# Substitutions in an antibody Fv modelled against a Coprococcus catus HPr protein

Target, an HPr family phosphocarrier protein from Coprococcus catus: MISAQVTIHTPHGLHLRPAGELAEEALKYRCRVSLAHGDKEISAKSLLGILSLCIRQDTEITVVCDGMDEQEALEGMVQFIEHL

Starting Fv: VH: DVQLQESGPSLVKPSQTLSLTCSVTGDSITRRSWSWIRKFPGNRLEYMGFVENNGKTDYNPSLKSRISITRDTSKNQYYLDLNSVTTEDTATYYCANRQGDYWGQGTLVTVSA VL: DIVLTQSPATLSVTPGNSVSLSCRASQSVLKFLHWYQQKSHESPRLLIKYATTLVSGIPSRFSGSGSGTDFTLSINSVETEDFGMYFCQQQLKKIPTFGGGTKLEIK

Here is the predicted structure of the unmutated complex.
């Protein structure tokens, strides 16, 4: 299991469009991919899960990857979020 | 804009506790993870530890028995306590967010008898 | 602990020329390698995050490359304001480590 912190810079946070794009990226990986903020941790493969975090612009979140391709997943997810 | 400012003593005697405050403006400290970093004479940087947005802490193993990082969310401040200091703890101490986008100006702390 | 070895320790350059600074990690840090600049009496300034991502507001003459254990910071056409210390930092582990730094100075 590995993790990294990233900041969400999209103008309206992780609203429907960027949340959907993030979920599609997470689905490329076989391992568990989750997002954590505050006391919540949800699957990054779940659009409804991502929206439930209510992430606003300039909010720090944690990406957690756990499984066989966790290194590739963490790199891919962080790179993807940095370029949303 | 997020701004950070360190405050505390510039001189501490050996065996005492070094206590520093970081005052944060422009954002709530509960939205980010916050860290303490120090630079020794000779330009060596050491990451001391951090407090996450949920209040969990993690510390550099080299310091774990002596270090405490706490916060007061009502004052929008977080703190460094470093116990049992020696002259080897003389350094410039910085507060920063964990991702390194925002830094305080740094405060020199000298440990001397 | 992950040890980061920066080379050279000092790099002398004439303004207008390009330089590359090396950072080598003792084990893979994937792309979780960041570059900082620190001038005398200033706080560190983040230049490059995740090996290759230029931070907003940093001049485009700065670029980063590499992954795993070998990383490079490149400065195209060095300006006089670029002289100072450069540090790499890994942030794959919970507690980051820094390299020993490279001093960029005028030739």
């Amino acid at each position: 299991m590995i993790s990294a912190q990233v900041t969400i810079h999209t103008p309206h946070g992780l609203h429907l469009r960027p949340a959907g794009e993030l979920a599609e990226e997470a689905l490329k990986y076989r391992c568990r991919v989750s997002l954590a903020h505050g006391d919540k941790e949800i699957s990054a493969k779940s659009l409804l899960g991502i929206l439930s975090l209510c992430i606003r612009q300039d909010t720090e979140i944690t990406v957690v990857c756990d499984g066989m391709d966790e290194q590739e997943a963490l790199e891919g997810m962080v790179q993807f979020i940095e370029h949303l | 804009d997020v701004q950070l400012q360190e405050s505390g003593p510039s001189l501490v005697k050996p065996s005492q506790t070094l206590s520093l405050t970081c005052s944060v403006t422009g954002d709530s400290i509960t939205r980010r993870s916050w860290s303490w970093i120090r630079k020794f004479p000779g330009n060596r940087l050491e990451y001391m530890g951090f407090v996450e947005n949920n209040g969990k802490t993690d510390y550099n193993p080299s310091l774990k028995s002596r270090i405490s990082i706490t916060r007061d969310t009502s004052k929008n401040q977080y703190y460094l306590d470093l116990n049992s200091v020696t002259t080897e703890d003389t350094a410039t101490y910085y507060c920063a967010n964990r991702q390194g986008d925002y830094w305080g100006q740094g405060t020199l702390v000298t440990v001397s008898a | 602990d992950i040890v980061l070895t920066q080379s050279p320790a000092t790099l002398s350059v004439t303004p207008g020329n390009s330089v590359s600074l090396s950072c080598r990690a003792s084990q893979s840090v994937l792309k979780f390698l960041h570059w900082y600049q620190q001038k005398s009496h200033e706080s560190p300034r983040l230049l490059i995050k995740y090996a290759t991502t230029l931070v907003s507001g940093i001049p485009s003459r700065f670029s980063g490359s590499g992954s795993g254990t070998d990383f490079t910071l490149s400065i195209n056409s060095v300006e006089t304001e670029d002289f100072g210390m450069y540090f790499c930092q890994q942030q794959l582990k919970k507690i980051p480590t820094f390299g020993g730094g490279t001093k960029l100075e005028i030739k």

The site has two parts. The heavy chain meets target strand residues Q5 to T7 and D58 to E60, along with the loops carrying G38 and R56. The light chain covers a target helix from Q71 to E82 and the neighbouring strand at A4 and Q5. Numbering is sequential along each chain and follows no antibody scheme.

All structures and effects on binding come from computation, not from experiment. Each mutant is compared with the parent, the best design up to that point.

## 1. Light-chain L30N + L92F

Light-chain L30N + L92F is predicted to weaken binding greatly. In the parent, L30 of CDR-L1 rests against target Q71 and E75, while L92 of CDR-L3 only grazes target S3. Asparagine removes nonpolar surface and phenylalanine adds bulk, but the mutant cannot be placed reliably on the target, so neither change can be singled out.

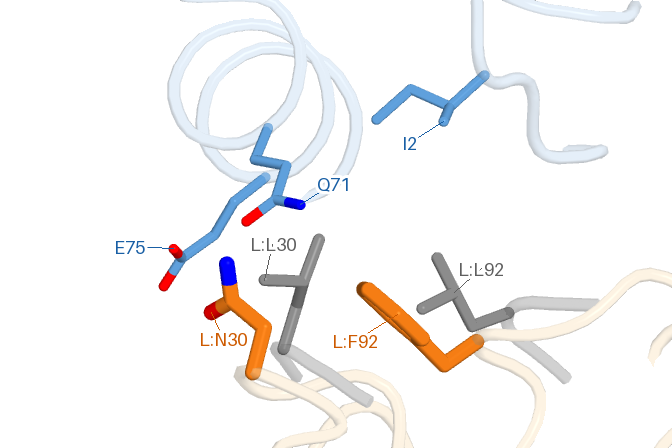
Light-chain L30N + L92F near target I2, Q71 and E75, with old side chains in gray, new ones in orange and target residues in blue. Here and below, any dashes link polar atoms that lie close in one sampled model; the text goes by what most predictions agree on, which may be fewer bonds.

## 2. Light-chain L30M + F32L

With light-chain L30M + F32L, predicted binding is much weaker. The parent's F32 ring lies across target A4, L74, E75 and V78, a largely nonpolar patch between strand and helix. Both replacements are hydrophobic, which suggests that shape also matters here, although the mutant's binding mode is too uncertain to show this.

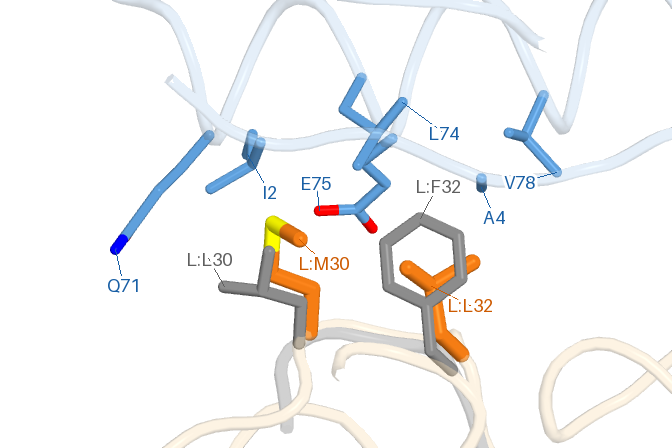
Light-chain L30M + F32L beside target A4, Q71, L74, E75 and V78.

## 3. Heavy-chain R31S + S33H

Heavy-chain R31S + S33H, in CDR-H1, is expected to weaken binding sharply. R31 hydrogen-bonds to target T59 and the Q57 backbone, though it sits near the like charge of target R56. S33 bonds to target E60 through both backbone and side chain. No dependable complex emerges; serine may be too short at 31, or histidine too large at 33.

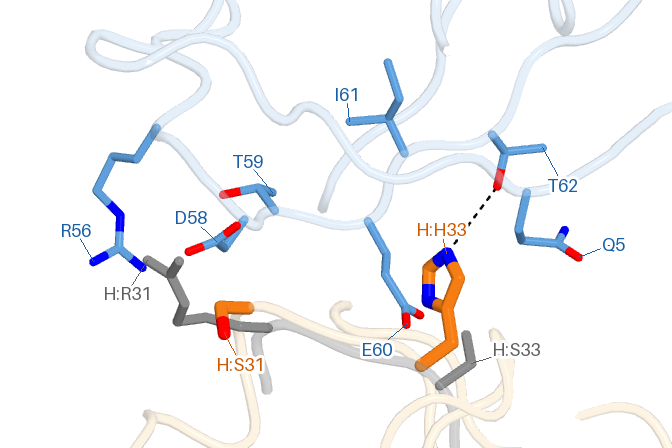
Heavy-chain R31S + S33H with target R56, D58, T59 and E60.

## 4. Light-chain L30F + F32S

A large predicted weakening follows light-chain L30F + F32S, and the mutant's position is unresolved. The pair puts a ring where leucine meets target Q71 and E75, and removes the ring covering target A4, L74 and V78. Serine would probably leave that patch exposed.

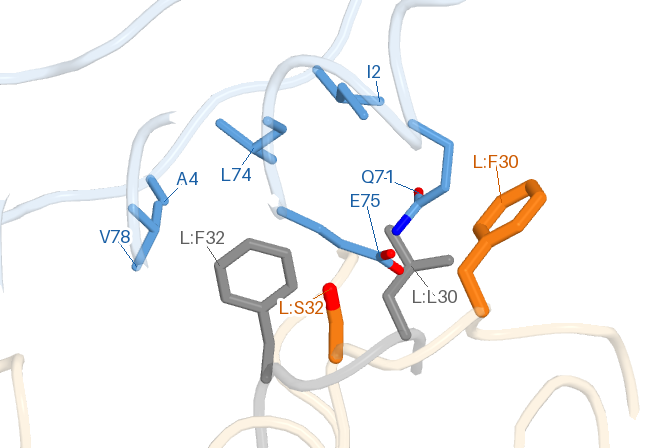
Light-chain L30F + F32S near target A4, Q71, L74, E75 and V78.

## 5. Heavy-chain Q99S

Heavy-chain Q99S alone is predicted to weaken binding severely. Q99 of CDR-H3 lies against target V6 and hydrogen-bonds to both the backbone and side chain of target T7. The mutant has no trustworthy placement, plausibly because serine is polar but lacks the reach to contact this strand.

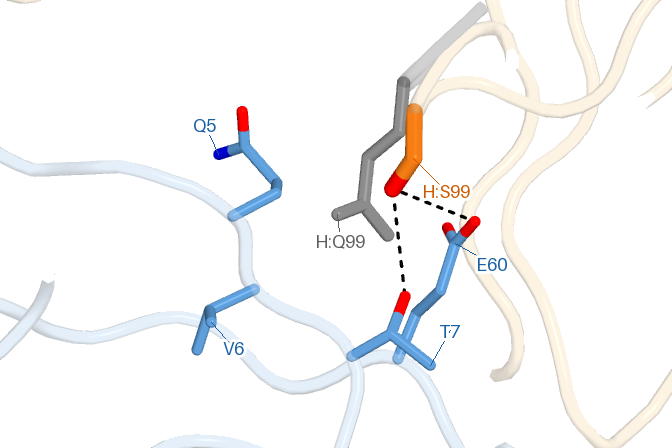
Heavy-chain Q99S beside target Q5, V6, T7 and E60.

## 6. Light-chain T53E + Q91N

For light-chain T53E + Q91N, modelled binding weakens greatly, and no reliable complex forms. T53 of CDR-L2 only brushes target Q79 and H83, and Q91 of CDR-L3 has no consistent target contact, so lost contacts do not explain the result. Repulsion between the new glutamate and target E82 is one possibility.

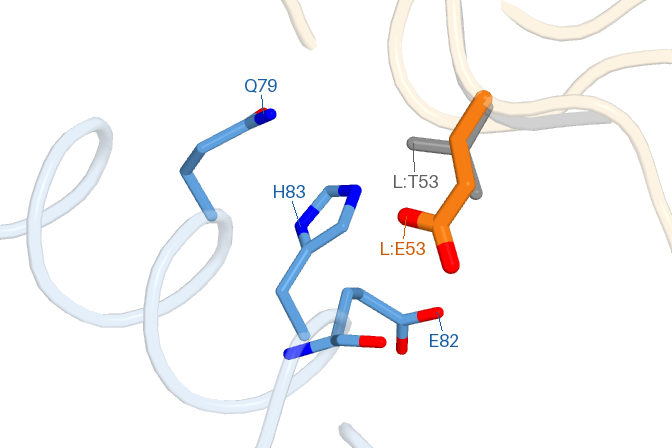
Light-chain T53E, overlaid on the parent's pose, with target Q79, E82 and H83.

## 7. Heavy-chain R31Q + light-chain K31I

Heavy-chain R31Q + light-chain K31I is predicted to strengthen binding greatly. Heavy-chain Q31 keeps the hydrogen bond to target T59, trades the bond to the target Q57 backbone for a backbone-to-backbone bond with target E60, and removes a positive charge beside target R56. Light-chain K31 offers only a backbone hydrogen bond to target E75, whereas I31 lies against both E75 and Q79.

Charge relief and better helix coverage may both contribute. This mutant becomes the parent.

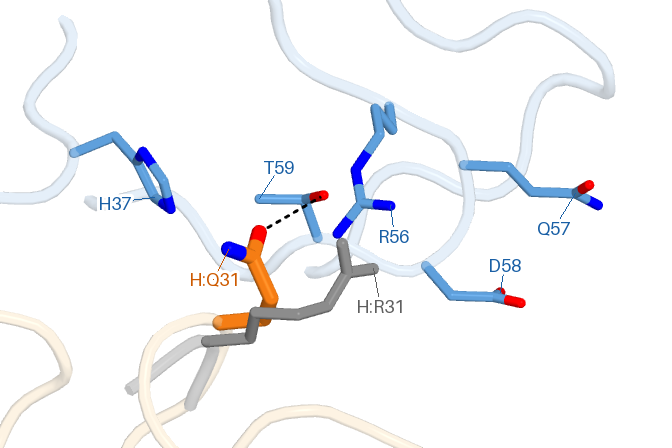
Heavy-chain R31Q near target R56, Q57, D58 and T59.

## 8. Heavy-chain R32H + D101E

Predicted binding strengthens with heavy-chain R32H + D101E. H32 preserves the arginine's hydrogen bond to the target D58 backbone. In CDR-H3, D101 has no consistent contact, but E101, one methylene longer, bonds to target T7.

Nearby, heavy-chain Q99 gains contact with target E60 while losing its V6 contact and a bond to T7, and heavy-chain R98 loses its bond to target Q5. The gain cannot be assigned to either substitution, and both are carried forward.

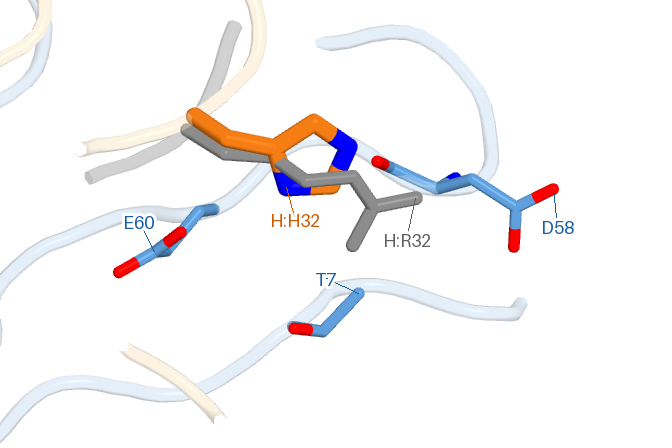
Heavy-chain R32H with target T7, D58 and E60.

## 9. Light-chain Y50K + T52D

Light-chain Y50K + T52D, in CDR-L2, is predicted to weaken binding substantially, leaving the complex undefined. Y50 hydrogen-bonds to the target Q5 backbone and lies against target V78 and E82, while T52 is only marginally in contact with target Q79. Lysine could pair with target E82 but probably cannot replace the ring's broad surface.

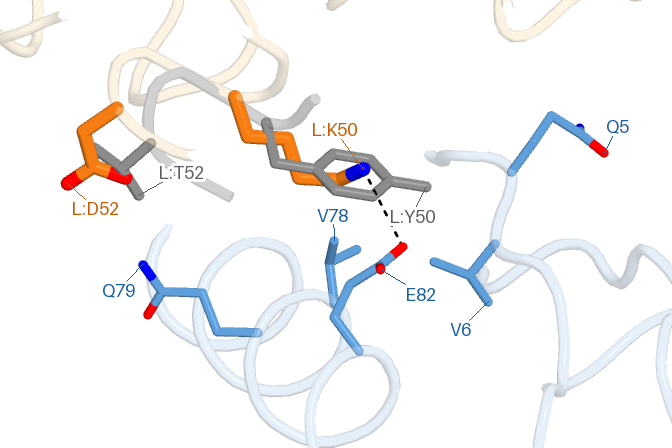
Light-chain Y50K + T52D near target Q5, V78, Q79 and E82.

## 10. Light-chain I31V

Although it removes just one carbon, light-chain I31V is predicted to weaken binding greatly. Valine still touches target E75 but no longer reaches Q79. As the only substitution, it suggests that spanning these two residues, one helical turn apart, is an important role of isoleucine.

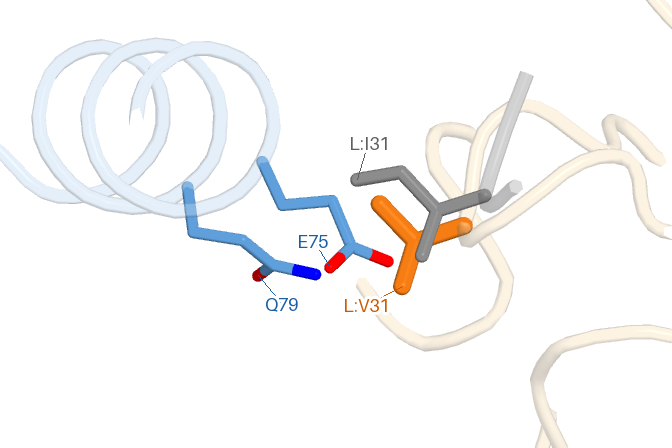
Light-chain I31V beside target E75 and Q79.

## 11. Light-chain L30K + I31Y

Computed binding is far weaker for light-chain L30K + I31Y, and its placement is uncertain. The pair replaces both aliphatic side chains that cover target Q71, E75 and Q79. Lysine brings a charge that is costly to bury, and tyrosine may be too bulky against the helix.

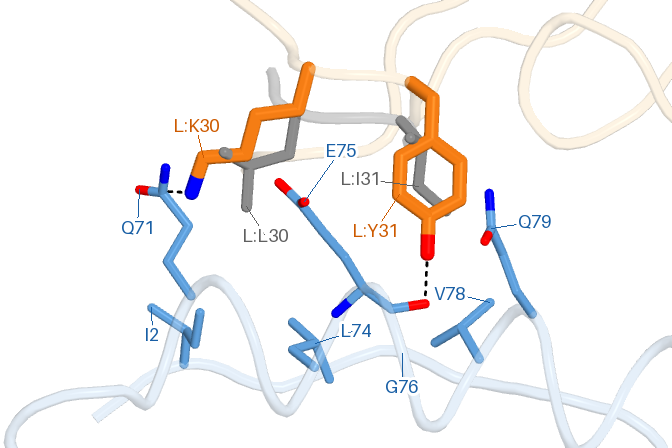
Light-chain L30K + I31Y along target Q71, L74, E75, V78 and Q79.

## 12. Light-chain L30E + Y50F

Light-chain L30E + Y50F is expected to weaken binding markedly. Glutamate puts a negative charge where leucine touches target E75. Phenylalanine retains the ring but lacks the hydroxyl, the likely partner of the target Q5 backbone. Either could matter, and no credible complex is available to distinguish them.

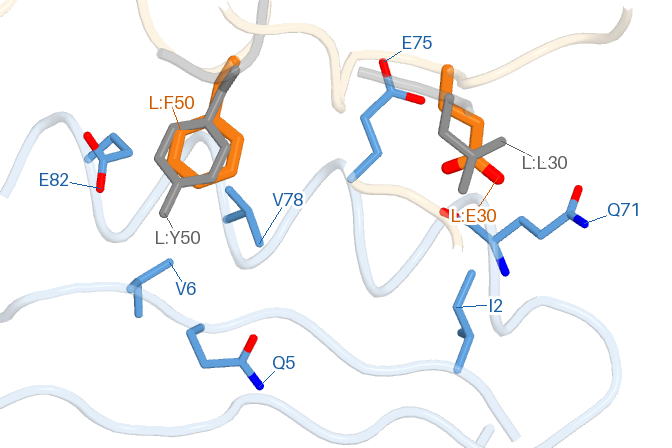
Light-chain L30E + Y50F with target Q5, Q71, E75, V78 and E82.

## 13. Heavy-chain H32R + light-chain I31V

Combining heavy-chain H32R with light-chain I31V gives a large predicted weakening. R32 keeps the bond to the target D58 backbone, and V31 again misses target Q79. Heavy-chain Q99 regains its contacts with target V6 and T7 but loses those with E60 and the Q5 backbone, and heavy-chain E101 loses its bond to target T7. Since I31V alone already carries a large penalty, the effect of H32R is unclear.

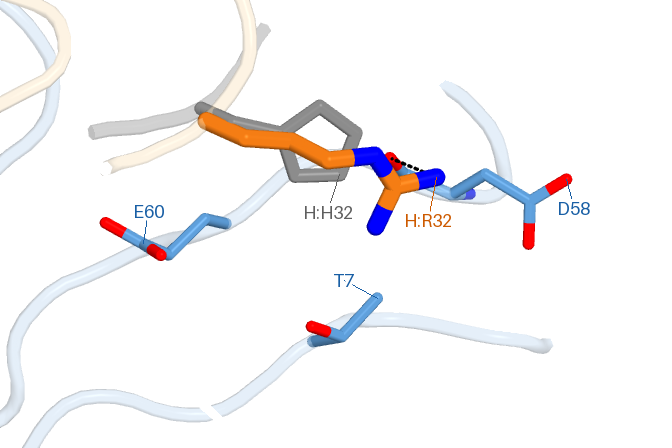
Heavy-chain H32R near target T7, D58 and E60.

## 14. Heavy-chain T57A

Heavy-chain T57A is predicted to strengthen binding. Neither threonine nor alanine at this CDR-H2 position contacts the target consistently, so the effect is presumably indirect. Heavy-chain H32 now lies against target D58 and gains a hydrogen bond to its side chain. This may outweigh the lost bond between heavy-chain N54 and the target G38 backbone, and the approach of heavy-chain D27 to the like-charged D58. The substitution joins the parent.

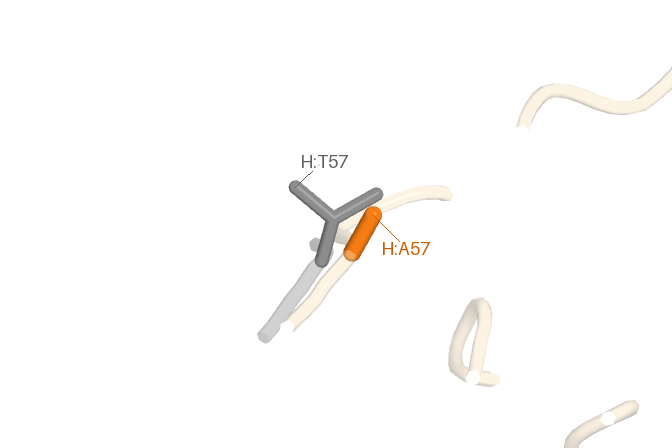
Heavy-chain T57A, with no target residue near enough to draw.

## 15. Heavy-chain E101Q + light-chain F32L

Modelled binding weakens with heavy-chain E101Q + light-chain F32L. In the parent, E101 hydrogen-bonds to target T7 and H9, despite lying near the negative target D58. Q101 removes that charge but only skims target T7, H9 and E60. Light-chain L32 keeps target A4 and loses L74 and V78.

Heavy-chain Q31 also loses its bonds to target T59 and E60. New bonds from heavy-chain N54 and N97 and light-chain K49, to target D39, E60 and H9 respectively, apparently do not compensate.

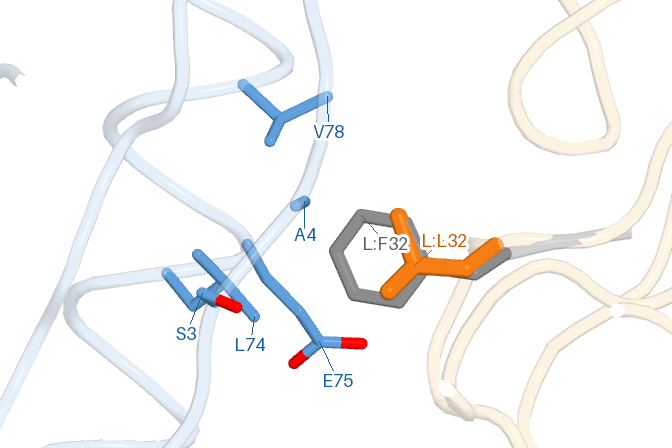
Light-chain F32L beside target A4, L74, E75 and V78.

## 16. Heavy-chain E101D + light-chain F32H

Heavy-chain E101D + light-chain F32H is predicted to weaken binding greatly, with no well-defined complex. Aspartate shortens the side chain that reaches target T7 and H9, while histidine puts a smaller, polar ring against target A4, L74 and V78. Earlier designs accommodate D101, which points tentatively to F32H.

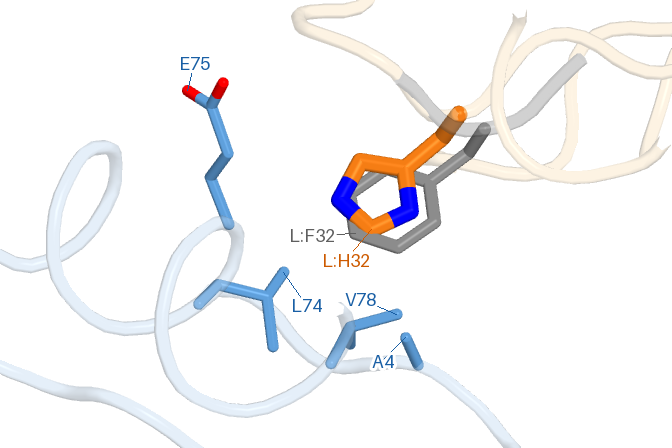
Light-chain F32H near target A4, L74, E75 and V78.

## What the predictions favor at this site

The best design is mutant 14, which carries heavy-chain R31Q + R32H + T57A + D101E and light-chain K31I. Its interface is modelled with confidence, and it is predicted to bind much more strongly than the starting Fv.

Sequence: VH: DVQLQESGPSLVKPSQTLSLTCSVTGDSITQHSWSWIRKFPGNRLEYMGFVENNGKADYNPSLKSRISITRDTSKNQYYLDLNSVTTEDTATYYCANRQGEYWGQGTLVTVSA VL: DIVLTQSPATLSVTPGNSVSLSCRASQSVLIFLHWYQQKSHESPRLLIKYATTLVSGIPSRFSGSGSGTDFTLSINSVETEDFGMYFCQQQLKKIPTFGGGTKLEIK

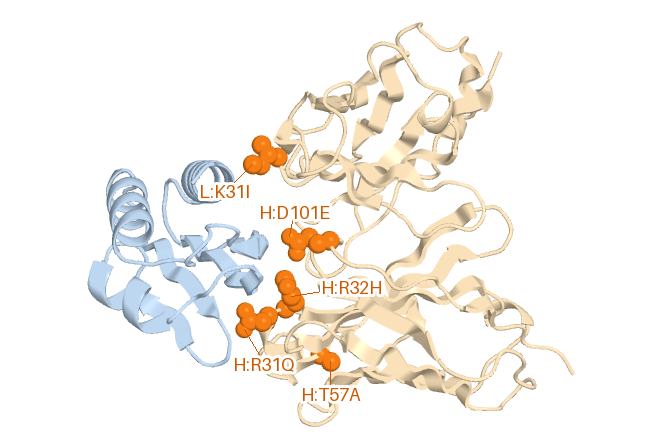
The complete complex, with the target in pale blue, the Fv in pale orange and side chains that differ from the start as orange spheres.

On the helix side, the predictions favor closely fitted nonpolar surface from the light chain: L30 against target Q71 and E75, I31 spanning E75 and Q79, and F32 over A4, L74 and V78. Light-chain Y50 supplies a ring against target V78 and a hydrogen bond to the Q5 backbone, while light-chain K49 forms a salt bridge with target E82.

On the strand side, they favor heavy-chain hydrogen-bonding groups of suitable reach. Neutral Q31 engages target R56, T59 and E60, H32 bonds to D58, and the small S33 bonds to E60. Heavy-chain R98 and Q99 meet target Q5, and E101 reaches T7 and H9. Away from direct contact, alanine is preferred to threonine at heavy-chain 57.

The clearest changes to avoid are shortening heavy-chain Q99 or light-chain I31, each tested alone. Evidence from paired substitutions is less direct, but argues against replacing light-chain L30, F32 or Y50, and against a positive charge beside target R56.